# Editing a minibinder against barstar

The target is a Streptomyces barstar, an inhibitor of the ribonuclease barnase; the sequence used may cover just one domain of the protein. The site consists of an exposed strand, its neighbours in the sheet and an adjacent helix.

Target sequence: MTYDPTGPLVVTVDLDGVTDKAGLMDRCARALELPDWFGRNWDALVDCLADHTVWPDGAVERGLLVVVRGWQAYATARSEEWATAREVFAEAADRTPSLTVALALGGSSEQASDQPG

Starting minibinder, 68 residues: SKEMKLFEMYYELFKKYVAGGVSVDEGVSFFSAKAERYAKKNGISDEDRARIEKEAYKKLKAEVEAAQ

This is the structural model for those sequences.
Amino acid sequence: MTYDPTGPLVVTVDLDGVTDKAGLMDRCARALELPDWFGRNWDALVDCLADHTVWPDGAVERGLLVVVRGWQAYATARSEEWATAREVFAEAADRTPSLTVALALGGSSEQASDQPG
Amino acid sequence: SKEMKLFEMYYELFKKYVAGGVSVDEGVSFFSAKAERYAKKNGISDEDRARIEKEAYKKLKAEVEAAQ
């Protein structure tokens, strides 16, 4: 068995086309199905990521894997906000061992030989 | 060694990634405050930390491909 559907629940946050904080918050809220009361700020985001009561059904038992992709344009356009977003993701994962947050590097080609940190 | 311990920390994270059924053809890196704090505490530069993460990924990817 190489794939087990009982592994962690996977949520993809696609930031393709996102170039500001409001867009990032919207994509996170959509992917995680965050409630209408979600504040659109960094503290609210880390709290929701680490709060089992707002996780998708089944994620508490299985673990939650959040895969962030399409981030390179945002990271370039808003480098300070991206640094904060990275800290939010790292803090949430640190607070909640059943949460794993991965940054997809993409199927990068030869044209993307340099990557910002 | 401290570098081997850091490698193992990342290797365990990659095992979770594979268990989620996500492709190993795409590169990934993890938001791991524990790994970053460990590296800083033990004098491992960020460049070396990132290299060690890539090495752990390469090892797991090779094991997945060998098992196919």

All structures and binding effects described here are computed, not measured.

At the start, binder Gly27, Ser29 and Phe31 form backbone hydrogen bonds with target Leu105, Leu103 and Val101, respectively. On either side, salt bridges join binder Glu26 to target Arg69 and binder Arg37 to target Asp94. Each trial edits the best design so far and is compared with it.

## L13Q/K16Y/G21K

What does L13Q/K16Y/G21K do in and just after the binder's first helix?

It is predicted to impair binding and is dropped. Binder Leu13 and Lys16 originally graze the target around Thr100, while Gly21 has no steady partner. The edited binder cannot be placed reliably, so its contacts offer no explanation.

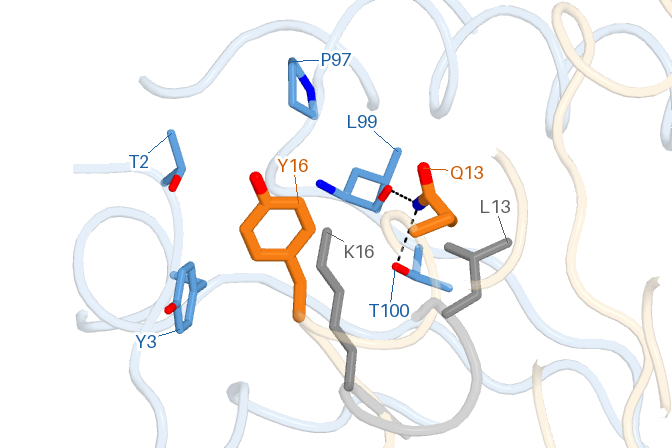
K16Y and L13Q near target Tyr3, Pro97 and Thr100, with old side chains gray, new ones orange and target residues blue. Only one of the repeated predictions is pictured each time, with dashes for its possible hydrogen bonds; some don't hold up in repeat predictions, and the text doesn't count them.

## K16L/F31E

How does K16L/F31E fare?

Predicted affinity increases, and both edits are kept. In the first helix, binder Leu16 rests against target Pro8 and Thr100, which lysine only brushed. In the loop after the binder's strand, Glu31 preserves phenylalanine's backbone bond and its packing with target Arg86, Phe89, Ala90, Val101 and Leu103, while adding a salt bridge to Arg86. Better nonpolar packing, the new charge pair or both could be responsible.

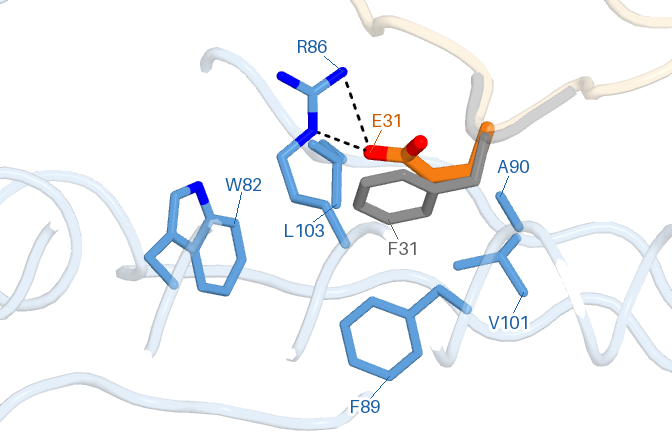
F31E among target Arg86, Phe89, Ala90, Val101 and Leu103.

## L16Q/V28M

What follows from L16Q/V28M?

Predicted affinity decreases sharply, so neither edit stays. Polar Gln16 gives up leucine's packing and merely skims target Pro8 and Leu65. On the binder's strand, Met28 meets target Ala104 where valine met Ala102, and binder Tyr17 also loses Ala102. Poorer nonpolar packing is a plausible cause, though neither edit is tested alone.

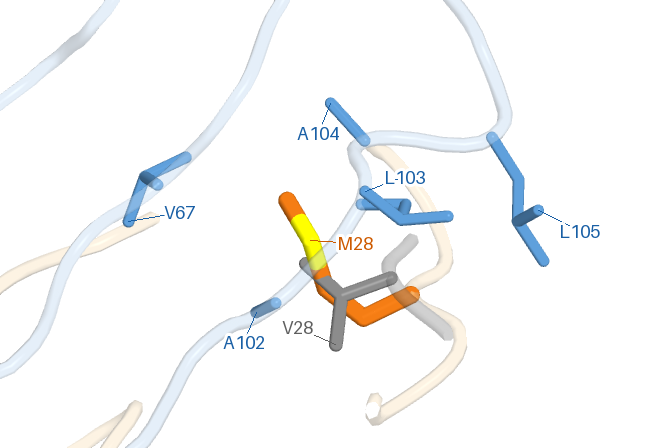
V28M beside target Val67, Ala102 and Ala104.

## K34R

Does K34R, in the binder's second helix, make a difference?

Predicted affinity is about the same, and Lys34 stays. Both side chains are positively charged, and both make only glancing contact with target Asp94.

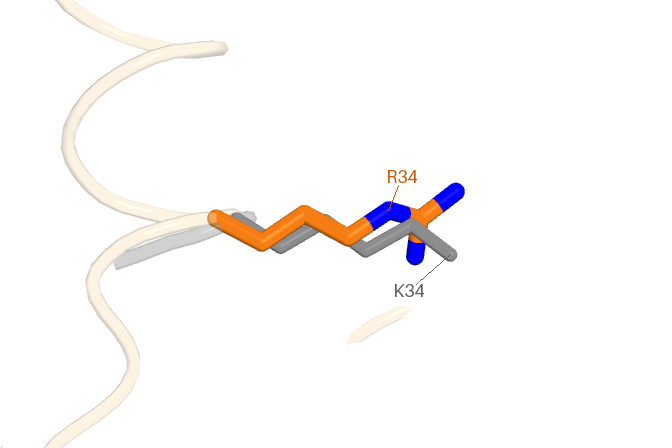
K34R, with no target residue near enough to be drawn.

## G20Y/E31V

What is the effect of G20Y/E31V?

The pair is expected to hurt and is set aside. Binder Tyr20 lies against target Gly7 and Pro8, where glycine made little contact, but binder Val22 loses target Val10. Binder Val31 keeps the backbone bond and nonpolar partners while losing all contact with target Arg86. That lost salt bridge may outweigh the added packing, although the tyrosine could also contribute.

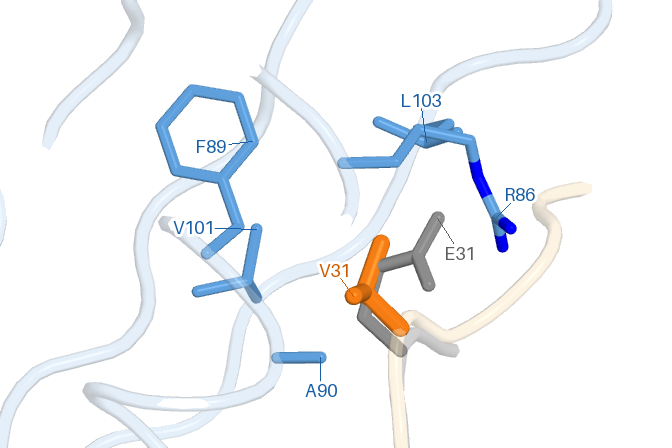
E31V facing target Arg86, Phe89, Ala90, Val101 and Leu103.

## K15Q/A33L

How does the design respond to K15Q/A33L?

Predicted affinity decreases, and the edits are discarded. Binder position 15 has no steady contact before or after. In the second helix, binder Ala33 sits against target Asp94, whereas leucine reaches target Phe89, Ala90 and Leu103. The binder shifts, and its Ser29 takes over Gly27's backbone bond to target Leu105, abandoning Leu103.

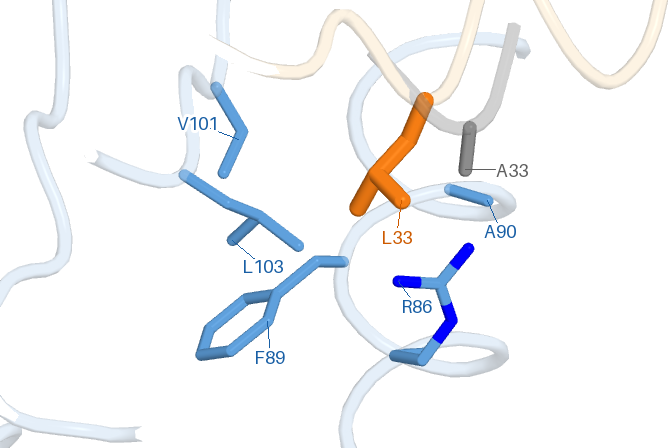
A33L near target Phe89, Ala90 and Leu103, with the old binder overlaid on the new pose.

## A33L

What does A33L do alone?

It too is predicted to impair binding, so Ala33 remains. Leucine again joins the target's nonpolar patch, now including Val101, and the strand pairing slips in the same way. K15Q is therefore unnecessary for the loss. Leucine's preference for that patch appears to pull the binder's strand out of register.

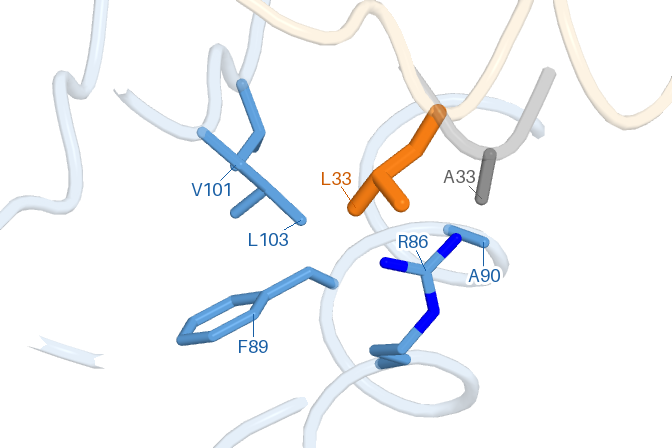
A33L by target Phe89, Ala90, Val101 and Leu103, with the old binder superimposed on the new pose.

## K54R

What comes of K54R in the binder's third helix?

Predicted binding is essentially unchanged, and the edit is not kept. Arginine forms a salt bridge with target Asp114, where lysine had no lasting partner. This pair, near the end of the target chain, may be too exposed or mobile to add much.

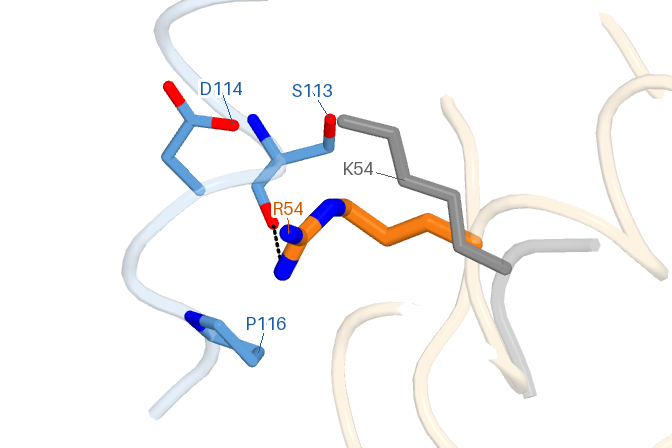
K54R near target Ser113, Asp114 and Pro116.

## E12R/L13F

Where does E12R/L13F lead?

It is expected to hurt greatly and is rejected. Beforehand, in the binder's first helix, Glu12 has no steady contact and Leu13 only brushes target Thr100. Afterwards there is no dependable model of the complex from which to read a cause.

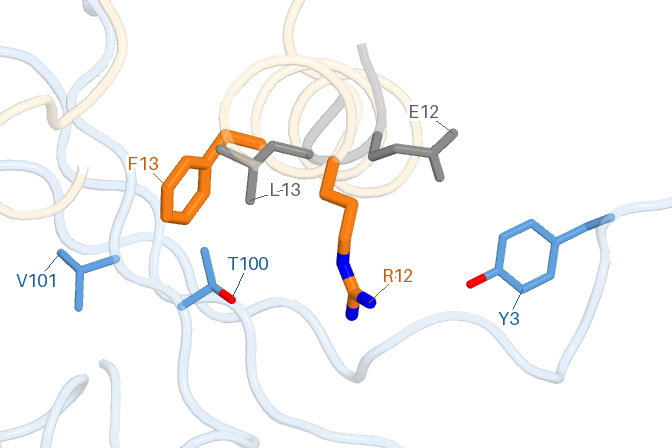
L13F and E12R with target Tyr3, Thr100 and Val101.

## G20M/E31L/R37N

What happens with G20M/E31L/R37N?

Predicted affinity decreases, and none of the edits carries forward. Binder Met20 gains packing with target Pro8, but binder Leu16 loses both Pro8 and Thr100. The binder's uncharged Leu31 and Asn37 also forfeit the salt bridges to target Arg86 and Asp94, respectively. Any of these losses could contribute.

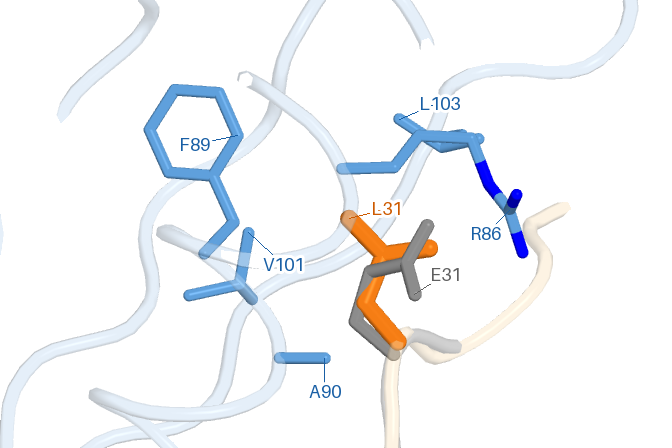
E31L amid target Arg86, Phe89, Ala90, Val101 and Leu103.

## R37F

How does R37F affect the design?

This second-helix edit is predicted to impair binding, so Arg37 stays. Arginine pairs with target Asp94, while phenylalanine finds no steady partner. As the only edit, it gives more direct evidence that a positive charge is useful here.

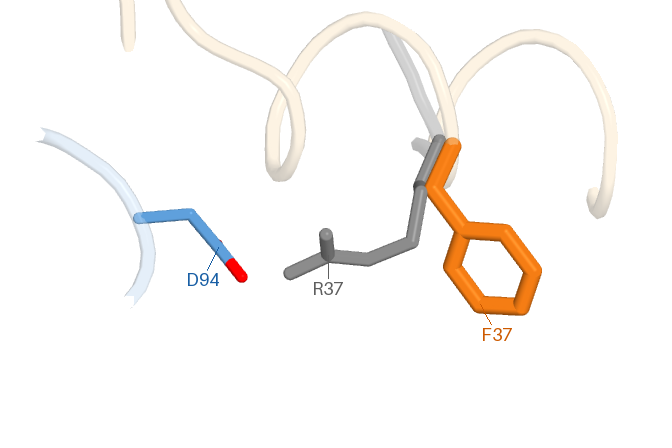
R37F opposite target Asp94.

## K34Y

And what about K34Y?

Predicted affinity decreases, and lysine is retained. Tyrosine, like lysine, just grazes target Asp94, so the contacts do not explain the result. Since arginine is tolerated at this binder position, positive charge near the target's acidic helix may matter even without a salt bridge.

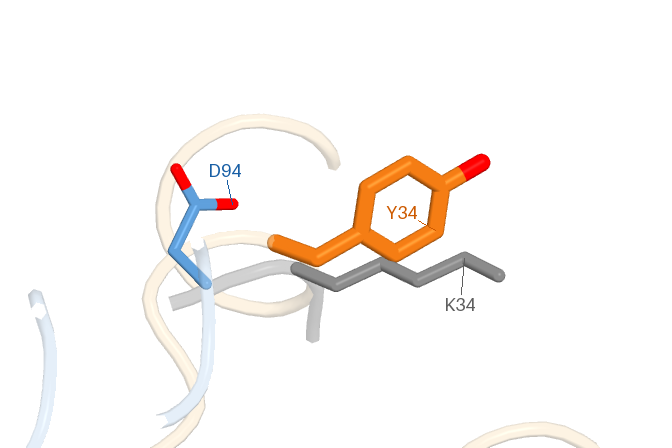
K34Y near target Asp94.

## A33E/R37M

What does A33E/R37M bring?

The combination is expected to hurt and is left behind. Binder Glu33 still lies against target Asp94, as alanine did, but puts two negative charges together. Binder Met37 loses the salt bridge to that same aspartate. Repulsion and lost attraction are both plausible causes.

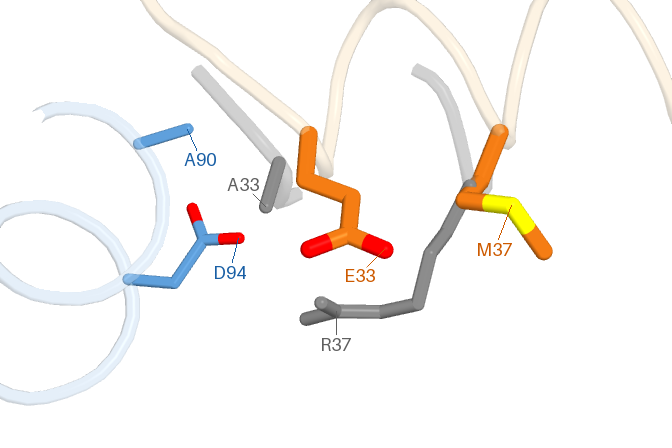
A33E and R37M beside target Ala90 and Asp94.

## E12R

How does E12R behave by itself?

Predicted affinity decreases steeply, and Glu12 stays. Again the binder has no reliable placement, so this charge reversal suffices for a large loss without L13F. Binder Glu12 has no steady target contact to account for that; it might instead support the binder's fold or overall charge balance.

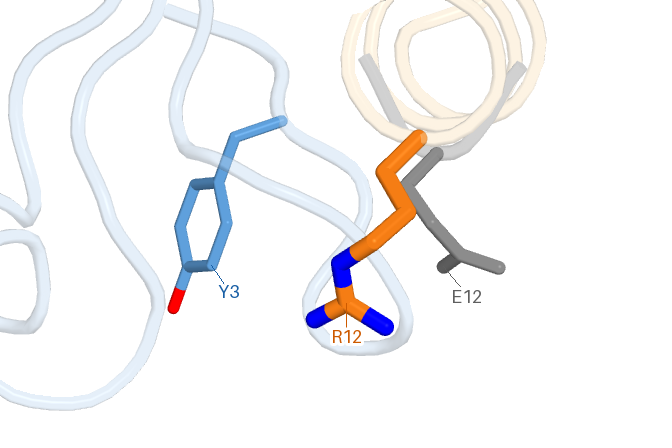
E12R with target Tyr3.

## A33R

What is the result of A33R?

It is predicted to improve binding and joins the best design so far. Alanine touched only target Asp94. Arginine keeps that contact, extends along target Ala90 and Glu91, and forms a salt bridge with Glu87. A long, positive side chain seems to suit this acidic helix, whereas glutamate brings a like charge and leucine shifts the binder.

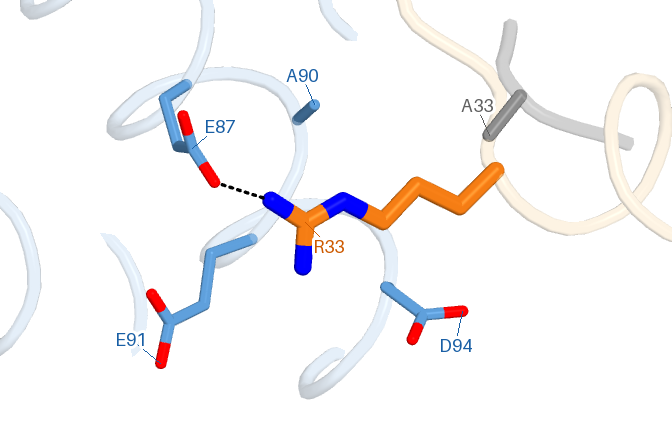
A33R alongside target Glu87, Ala90, Glu91 and Asp94.

## S23N/S29V

Does S23N/S29V alter the prediction?

Predicted affinity holds roughly level, and the pair is not adopted. Binder loop position 23 has no steady contact either way. Binder Val29 retains serine's backbone bond and adds packing with target Leu103 and Leu105, while binder Glu26 loses its packing with target Ala104. Gain and loss may cancel.

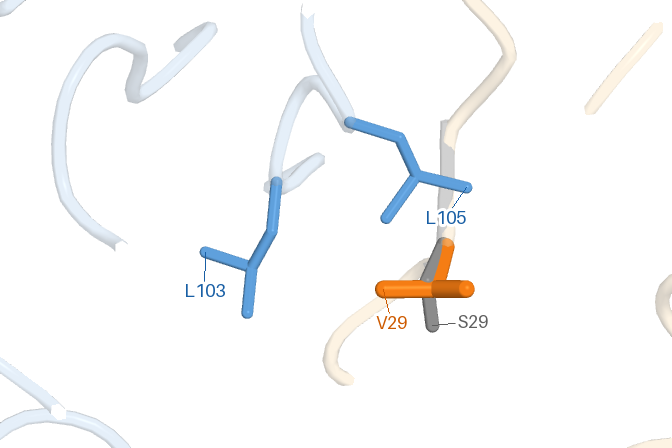
S29V next to target Leu103 and Leu105.

## G27Y/S29V/D46E

How does G27Y/S29V/D46E turn out?

It is expected to help, and all three edits are kept. Binder Tyr27 and Val29 preserve their backbone bonds to target Leu105 and Leu103 and add side-chain packing against the same leucines. Binder Val28 gains target Ala104, although binder Arg33 loses its salt bridge to target Glu87. Position 46, in the binder's third helix, has no steady contact before or after. Fuller coverage of the target's strand is a likely explanation, but no edit is isolated.

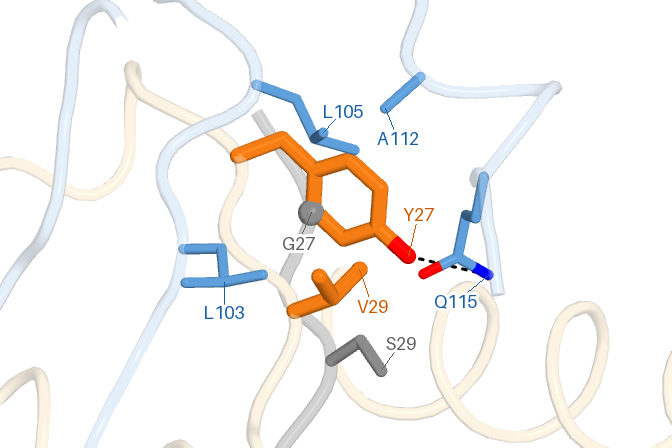
G27Y and S29V with target Leu103, Leu105, Ala112 and Gln115.

## K16L/G27Y/S29V/F31E/A33R/D46E

Which design is best overall?

The one carrying K16L/G27Y/S29V/F31E/A33R/D46E is predicted to bind far better than the start, and its interface is modelled with confidence.

Final sequence: SKEMKLFEMYYELFKLYVAGGVSVDEYVVFESRKAERYAKKNGISEEDRARIEKEAYKKLKAEVEAAQ

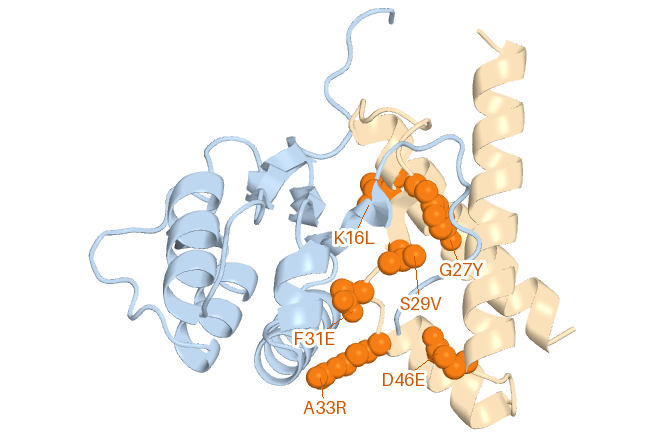
The whole final complex, with the target pale blue, the binder pale orange and side chains that differ from the start as orange spheres.

## What does this target want from a binder?

The predictions favor a strand held in register, with binder positions 27, 29 and 31 hydrogen-bonded to the backbone of target Leu105, Leu103 and Val101. Nonpolar or aromatic side chains suit this stretch: binder Tyr27, Val28, Val29 and Phe30 cover the target's strand, while binder Leu16 and Val22 cover target Pro8, Thr100 and Val10.

Around that core, they favor complementary charges. Single edits support arginine at binder positions 33 and 37, facing the target's acidic helix, and lysine or arginine at 34. Binder Glu26 pairs with target Arg69, and binder Glu31 with target Arg86, although the former is never edited and the latter only alongside other positions.

The predictions argue against leucine at binder position 33, which shifts the strand pairing, and against aromatic replacements at 34 or 37. Less directly, they discourage glutamate at 33, a polar residue at 16 and loss of the negative charge at 31. They strongly disfavor arginine at 12, even though the original glutamate there makes no steady contact with the target.